Side-chain changes in a nanobody against a cupin domain-containing protein

The target is a cupin domain-containing protein from Oceanospirillaceae: MTRIDLIKMEGARVARISLAPGEISPNHYHTEVVENVVCLAGKLEIRFDDSSKTEVLVPGNIYEIKPEEPHFLINLCDSTSEYLLVQKGAYDFVPAQ

The starting nanobody, numbered sequentially along its chain: QVQLQESGGGLVQPGGSLRLSCSASGSTFNLNNMGWYRQALGKQRELVANISPRGSTLYIDSVKGRFTISRDNAKNMVYLQMNSLKPEDTAVYFCNAMVLDEDDPELLTYYWGQGTQVTVSS

Co-folded model of the target and the binder:
């Protein structure tokens, strides 16, 4: 997993993230941040930890994750997947339990 | 630091079952996604199954319906119940912990056990 910060300022963050095959993002939530996940390459699955809900993203798809929704992303492809993470709000990072 | 120890591998006939166990040590087990990976001879290590801290599970297509990943957070244990085993399931199976990175909590460090051999032969 790699992360390149494009914008990092008060109330707004934008990063490009790459996941190798089978890699995940951290299982976490934010208390105030609204996240938009923009798939750039490969195929991504968003898993919501407190439900059976899943969302599949292919390049060009966008999904909005609300505050207080524990989640992680996983790359189920045999190649690298990439996404843009757009975060708006007062930043925190809460590991999911 | 996380330390992982697998057990339960062995030789089994096609159609048989095995249950793999993984004991984990570390203060953050309850926060970690846990997984099973496998590596067949001459192939790259591949994901088999993932389980979240709250028990949400995910499987690759080739094992879906046959394998079940589970966890016991009170005992720091992860399991893989493997049913209807096929010769294609022959591999070294690795327990894996996906732990928040010390320097950047938005990244993960992957920890691996030593592996346990599963052999399915007629």
């Amino acid at each position: 997993m790699t992360r390149i910060d494009l914008i990092k300022m008060e109330g707004a963050r934008v990063a490009r993230i790459s996941l190798a095959p089978g890699e995940i993002s951290p299982n976490h939530y934010h208390t105030e941040v609204v996240e938009n996940v923009v798939c750039l390459a490969g195929k991504l699955e968003i898993r919501f930890d407190d439900s059976s809900k899943t969302e599949v993203l292919v390049p060009g798809n966008i999904y909005e994750i609300k505050p207080e929704e524990p989640h992680f992303l996983i790359n189920l492809c045999d190649s690298t997947s990439e996404y843009l993470l757009v975060q708006k709000g007062a930043y925190d990072f809460v590991p999911a339990q | 630091q996380v330390q992982l120890q697998e057990s339960g591998g062995g030789l089994v006939q096609p159609g048989g079952s095995l249950r793999l166990s993984c004991s984990a040590s570390g203060s953050t087990f309850n926060l970690n996604n846990m997984g099973w990976y496998r590596q067949a001879l001459g192939k790259q290590r591949e994901l088999v199954a993932n389980i979240s801290p709250r028990g949400s599970t995910l499987y690759i297509d080739s094992v879906k319906g046959r394998f079940t990943i589970s966890r016991d957070n009170a005992k720091n244990m992860v399991y893989l119940q493997m049913n209807s085993l096929k010769p294609e399931d022959t591999a070294v199976y690795f327990c894996n912990a996906m732990v928040l990175d010390e320097d950047d909590p938005e990244l993960l460090t992957y920890y691996w056990g030593q592996g346990t051999q599963v052999t399915v032969s007629s």

All the structures and binding effects described here come from computation, not measurement.

1. Under N33Q, the predicted affinity of the binder moves upward. In CDR1, N33 rests against target I24, whereas Q33 lies against target N27 and F72 and hydrogen-bonds to N27. The extra methylene probably gives the amide useful reach. Binder N32 also engages target N27 and binder N50 settles against target I24, although some contacts with target G22 and Q97 go. This candidate becomes the parent sequence.

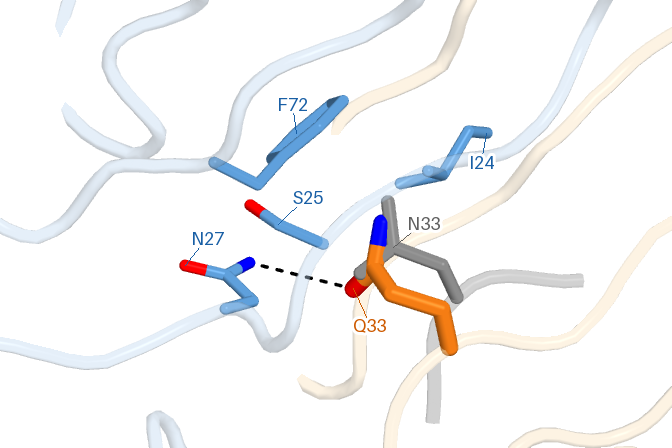
N33Q near target I24, S25, N27 and F72, with the old side chain gray, the new one orange and target residues blue. The close-ups each come from a single predicted structure, whose polar contacts are dashed; the text goes by what most predictions agree on, which may be fewer bonds.

2. S56N: predicted binding deteriorates versus the parent sequence. S56, in CDR2, sits against target D49 and hydrogen-bonds to both its side chain and its backbone. N56 keeps no stable contact, and binder P53 leaves target A96. Asparagine is polar too, but the arrangement seems to suit a short hydroxyl side chain. S56 stays.

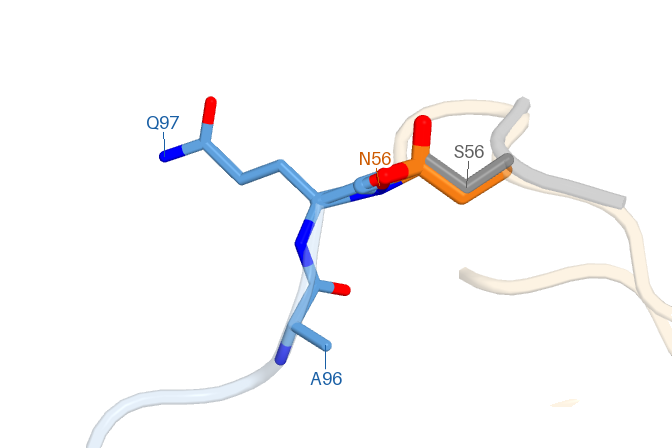
S56N with target A96 and Q97, the old binder superimposed on the new pose.

3. The Y110F variant shows much poorer predicted binding. Y110, in CDR3, lies against target E23 and hydrogen-bonds to the backbone of target I24. With phenylalanine, the binder cannot be placed reliably on the target. Since the change removes only the hydroxyl, I infer that a ring without a polar tip is insufficient here. The tyrosine is kept.

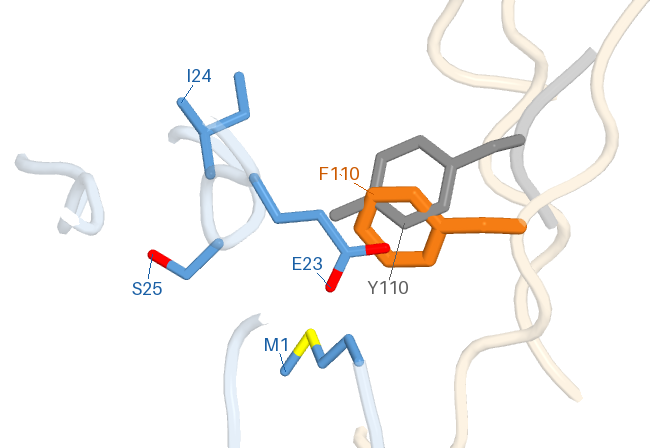
Y110F beside target M1, E23, I24 and S25.

4. With L100W, the computed affinity drops. L100 in CDR3 touches both P26 and P95 of the target, while W100 retains only P95. Small gains elsewhere come with the loss of hydrogen bonds from binder Q33 to target N27 and from binder Y37 to the target G22 backbone. Aromatic rings often stack well on proline, but this indole may be too bulky to meet both. L100 remains.

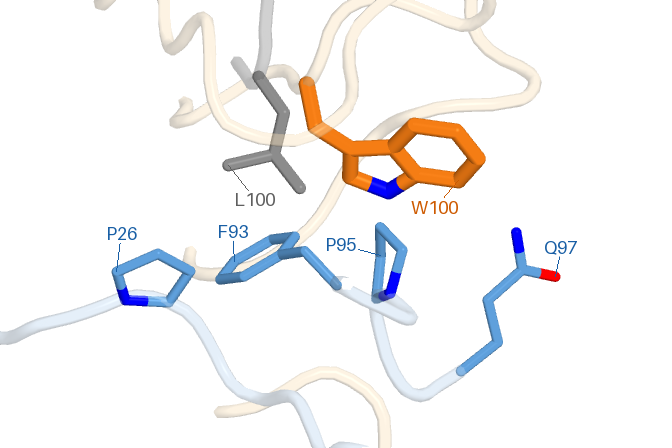
L100W among target P26, F93, P95 and Q97.

5. N50S: modelled binding deteriorates sharply against the parent sequence. N50, in CDR2, leans on target I24, and the serine candidate has no dependable docked position. A shorter side chain could leave a gap beside the isoleucine, though that modest contact hardly explains so large an effect. The change is dropped.

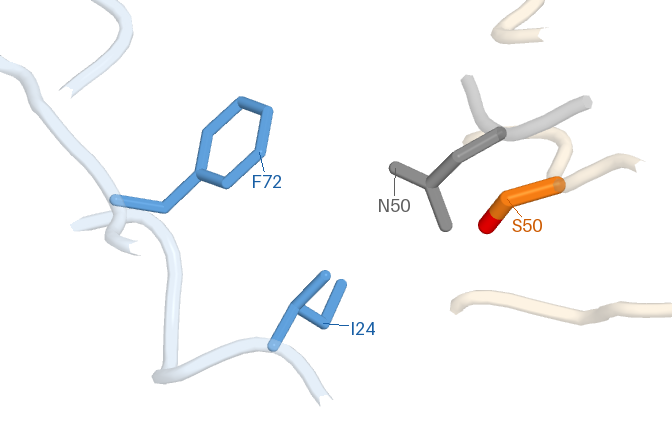
N50S next to target I24 and F72.

6. The S52N variant is predicted to bind less well. Like binder S52, N52 hydrogen-bonds to target D49, and it also presses against target N27. However, binder Q33 loses its hydrogen bond to that N27, and binder S56 loses its bond to the D49 side chain. The larger amide probably disturbs its CDR1 and CDR2 neighbours, so the serine stays.

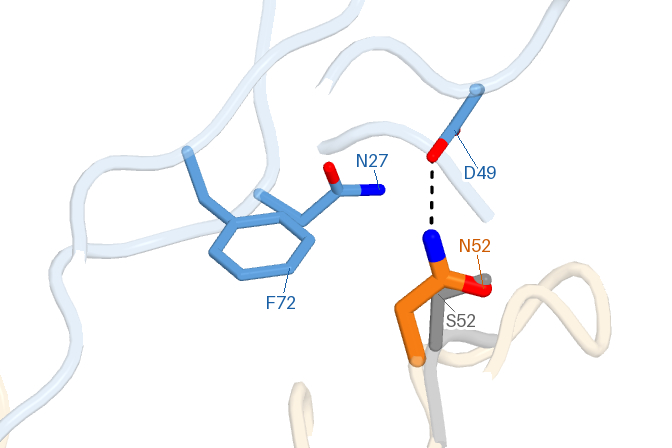
S52N with target N27, D49 and F72.

7. Under T57D+L58F+Y110R, the expected affinity moves downward. In CDR2, T57 only grazes target R47, while D57 hydrogen-bonds to it through the main chain, without a salt bridge. F58 keeps the leucine's contacts with target R47 and I74 but exchanges F72 for E45. R110 preserves the tyrosine's interactions and adds a salt bridge to target E23. Against these gains, binder N32 and Q33 lose their hydrogen bonds to target N27. The cost cannot be assigned to one change, and none is carried forward.

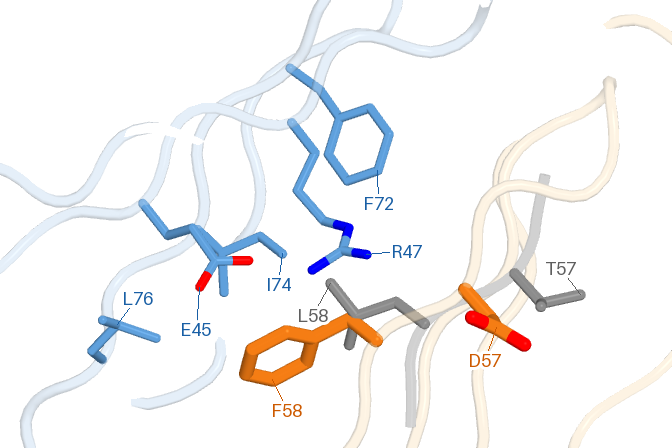
L58F and T57D near target E45, R47, F72, I74 and L76.

8. S56R: predicted binding falls far below that of the parent sequence. R56 hydrogen-bonds to the backbone of target F48, D49 and S51, but gives up the serine's bond to the D49 side chain. Binder N32 and Q33 again lose their bonds to target N27. Asparagine loses local contacts and arginine makes new ones, yet both fare worse, which suggests that position 56 prefers a small residue. S56 is retained.

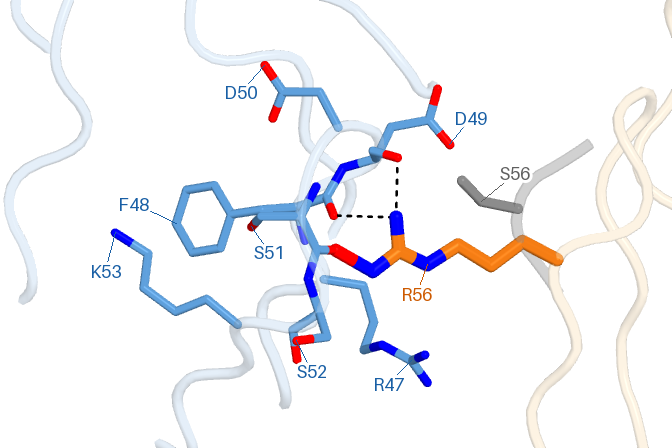
S56R alongside target R47, F48, D49, D50 and S51.

9. The N32W variant shows poorer computed binding. N32 in CDR1 sits against target N27 and hydrogen-bonds to its backbone, whereas W32 finds no lasting partner. The bonds from binder Q33 to target N27 and from binder S52 to target D49 also disappear. A compact amide appears to suit this polar loop better than a broad ring, and the parent sequence stands.

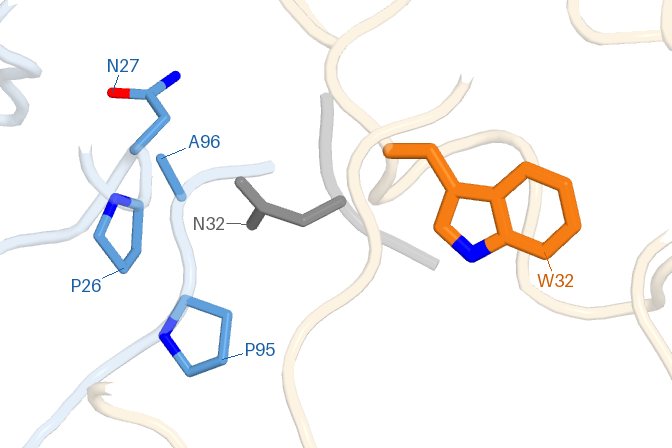
N32W near target P26, N27, P95 and A96.

10. With L58Y, the predicted affinity rises. L58 contacts target R47, F72 and I74, while Y58 lies over I74 and L76, a hydrophobic surface that plausibly suits a ring. Binder Q33 shifts from target N27 to touch I24 and bond to the S25 backbone, and framework L47 of the binder regains target G22. The Q33 bond to N27 is therefore dispensable, despite vanishing in several poorer candidates. This is the new parent sequence.

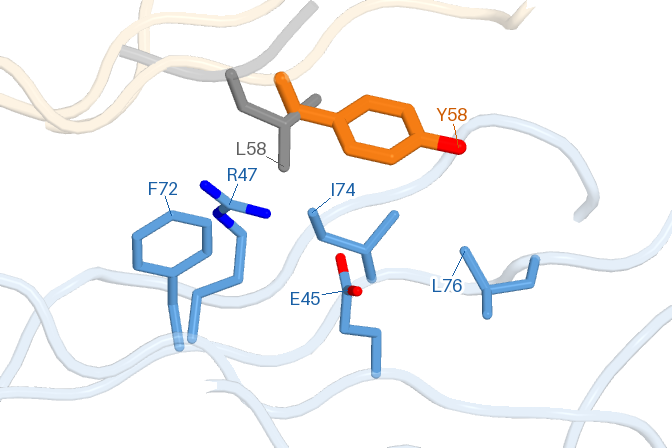
L58Y with target E45, R47, F72, I74 and L76.

11. Q33N: modelled binding deteriorates severely versus the parent sequence. Q33 now touches target I24 and F72 and bonds to the S25 backbone. Restoring asparagine, this time alongside binder Y58, leaves no credible placement. As in the first candidate, the longer amide is preferred, presumably for its reach. Q33 stays.

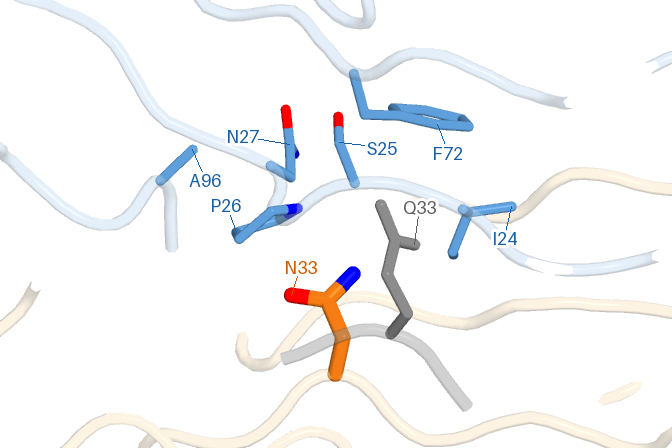
Q33N among target I24, S25, P26, N27 and F72.

12. The Y58R+E106D+Y110P variant shows far poorer predicted binding. In the parent sequence, Y58 covers target I74 and L76, and Y110 only brushes target M1, E23 and I24. E106, in CDR3, forms salt bridges with target R3 and R13, hydrogen-bonds to Y91 and lies against Y91 and F93. The candidate yields no trustworthy complex. Aspartate may fall short of those partners, arginine puts charge on a hydrophobic patch, and proline constrains the backbone. Any of these could be responsible, and all are discarded.

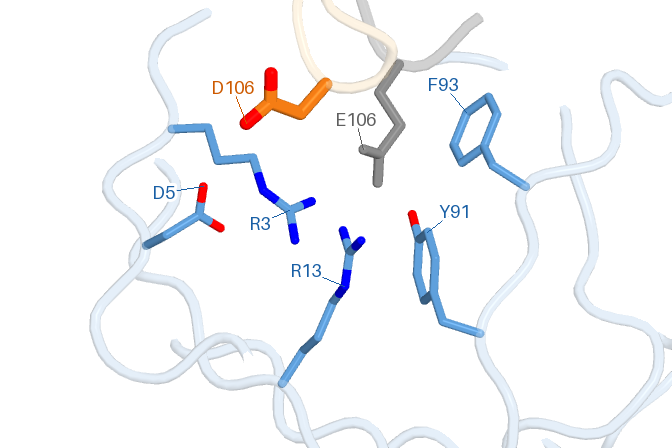
E106D with target R3, R13, Y91 and F93, the variant superimposed on the earlier design's pose.

13. Under R54G+Y58L+M98R, the computed affinity moves steeply downward. R54 in CDR2 touches target D49, A96 and Q97, but glycine keeps only a main-chain hydrogen bond with Q97. L58 contacts target R47 and I74 in place of I74 and L76. In CDR3, R98 rests on target I24, abandoning the methionine's contacts with S25 and P26, and binder Q33 loses its bond to the target S25 backbone. Lost packing at 54 or 98 is a plausible cause, but neither is isolated. The parent sequence is unchanged.

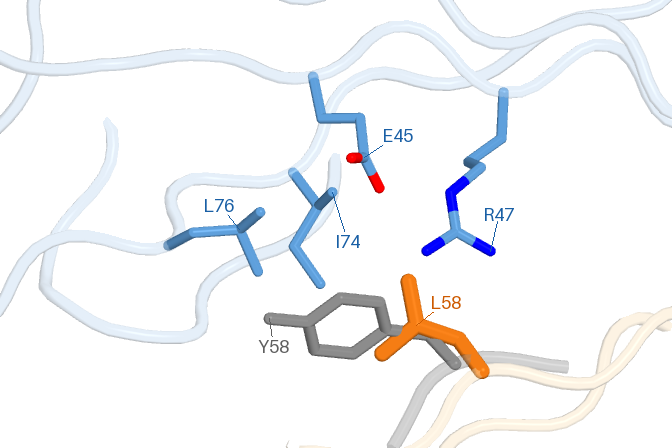
Y58L near target E45, R47, I74 and L76.

14. Y110I: predicted binding deteriorates greatly against the parent sequence. Y110 only skims target M1, E23 and I24 in this background, yet the isoleucine candidate cannot be docked with confidence. Those light contacts do not explain the loss. Like phenylalanine, isoleucine lacks a polar tip, which may be what matters. Y110 is kept.

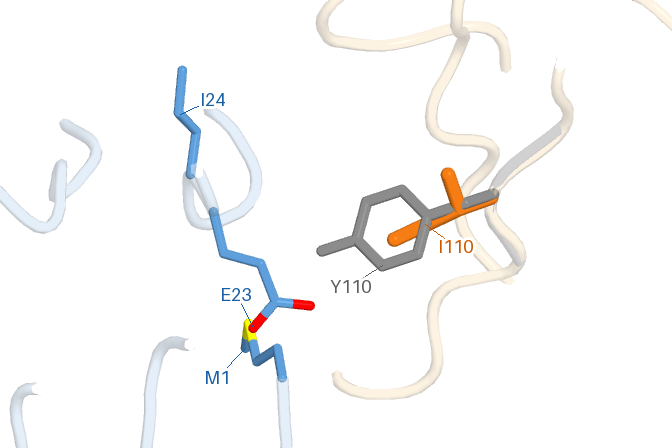
Y110I beside target M1, E23 and I24, the variant superimposed on the earlier design's pose.

15. The L31F+P53I+Y58L variant shows better predicted binding. In CDR1, L31 scarcely reaches target Q97, and F31 has no persistent contact. In CDR2, P53 touches target N27 and Q97, whereas I53 rests on A96, a reasonable nonpolar pairing. L58 again takes target R47 and I74 in place of the tyrosine's I74 and L76. Elsewhere, binder S52 bonds to target N27, framework Q44 bonds to the target D78 backbone, and binder Y110 settles on target M1. No single change can take the credit, and Y58L also appears in the much poorer candidate 13. All three enter the parent sequence.

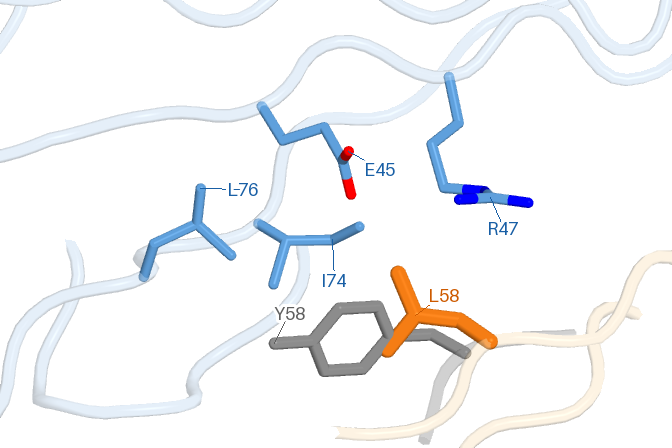
Y58L with target E45, R47, I74 and L76.

16. With R54Y, the expected affinity plunges. R54 now forms salt bridges with target D49 and D50 while lying against D49, A96 and Q97. Tyrosine offers bulk without positive charge, and no reliable complex emerges. The acidic loop probably needs a cationic partner, a reading that also fits the candidate carrying G54. The arginine stays.

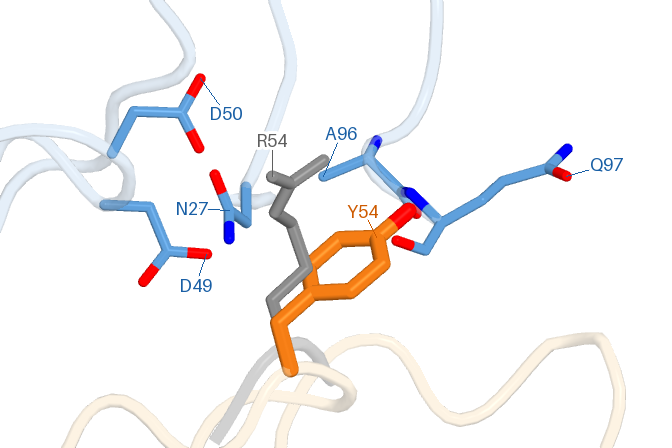
R54Y near target D49, D50, A96 and Q97, the variant superimposed on the earlier design's pose.

17. L58R+E106R+Y110E: computed binding deteriorates drastically versus the parent sequence. Before the changes, L58 touches target R47 and I74, E106 pairs with target R3 and R13, and Y110 lies against target M1 and E23 while bonding to the I24 backbone. Afterwards the binder has no well-defined position. Each new side chain would face a like charge, so repulsion is a reasonable inference, though the contributions cannot be separated. None is adopted.

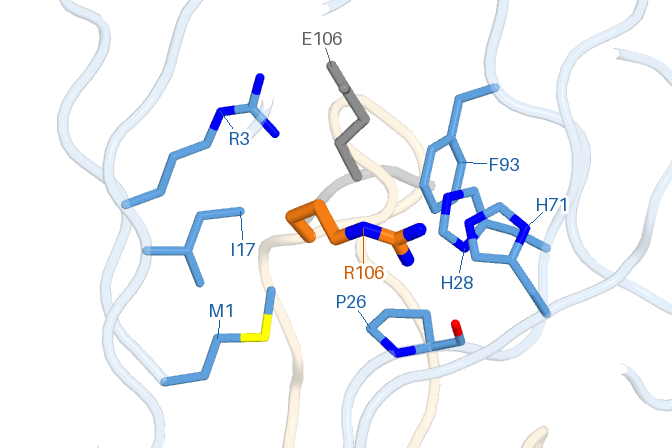
E106R with target M1, R3, P26 and F93, the variant superimposed on the earlier design's pose.

18. The Q33S+I53L+T57W variant shows much poorer modelled binding. In the parent sequence, Q33 touches target I24 and bonds to the S25 backbone, I53 rests on target A96, and the main chain of T57 bonds to target R47. The candidate gives no convincing arrangement. Shortening residue 33 is suspect given the asparagine results, but the altered branching at 53 or the bulk at 57 could also contribute. These changes are set aside.

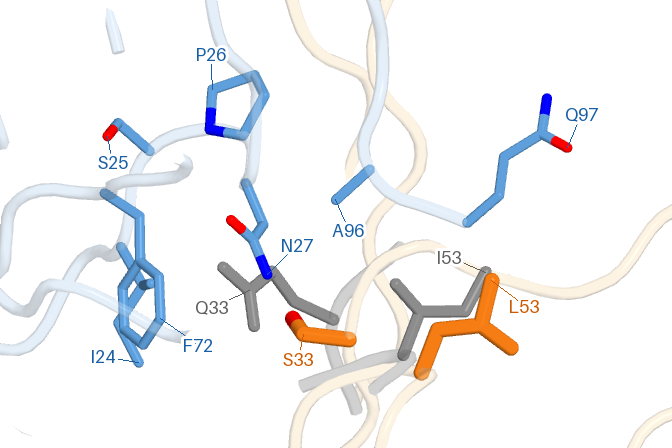
Q33S and I53L near target I24, S25, N27 and A96, the variant superimposed on the earlier design's pose.

The best design is candidate 15, which differs from the start by L31F+N33Q+P53I. It is predicted to bind far better than the starting nanobody, with a confidently modelled interface.

Its sequence is: QVQLQESGGGLVQPGGSLRLSCSASGSTFNFNQMGWYRQALGKQRELVANISIRGSTLYIDSVKGRFTISRDNAKNMVYLQMNSLKPEDTAVYFCNAMVLDEDDPELLTYYWGQGTQVTVSS

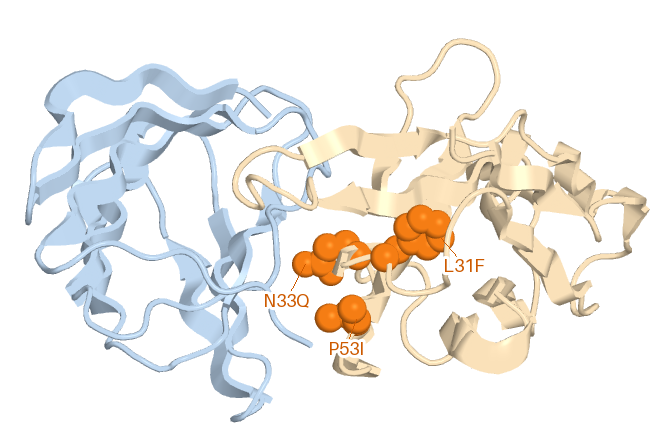
The final complex, with the target pale blue, the binder pale orange and side chains that differ from the start as orange spheres.

Along the target loop from G22 to N27, the predictions favor amides of the appropriate length: binder N32, Q33 and N50. They also favor tyrosine at binder 110, probably because its hydroxyl can reach the loop's backbone. At the target's charged patches they favor complementary partners, with binder R54 facing D49 and D50, and binder E106 facing R3 and R13, although position 106 is never varied alone.

For packing, the preferred model places binder M98 and L100 against target P26, with L100 also reaching P95, and binder I53 against target A96. Binder 58 accommodates leucine or tyrosine over target I74, while small serines are favored at binder 52 and 56.

The predictions argue against tryptophan at binder 32 or 100, larger residues at 52 or 56, shorter ones at 33 or 50, a purely nonpolar side chain at 110, and removing the charge at 54. They also disfavor the combination that sets like charges face to face. A new local contact is most promising when the rest of the interface can accommodate it.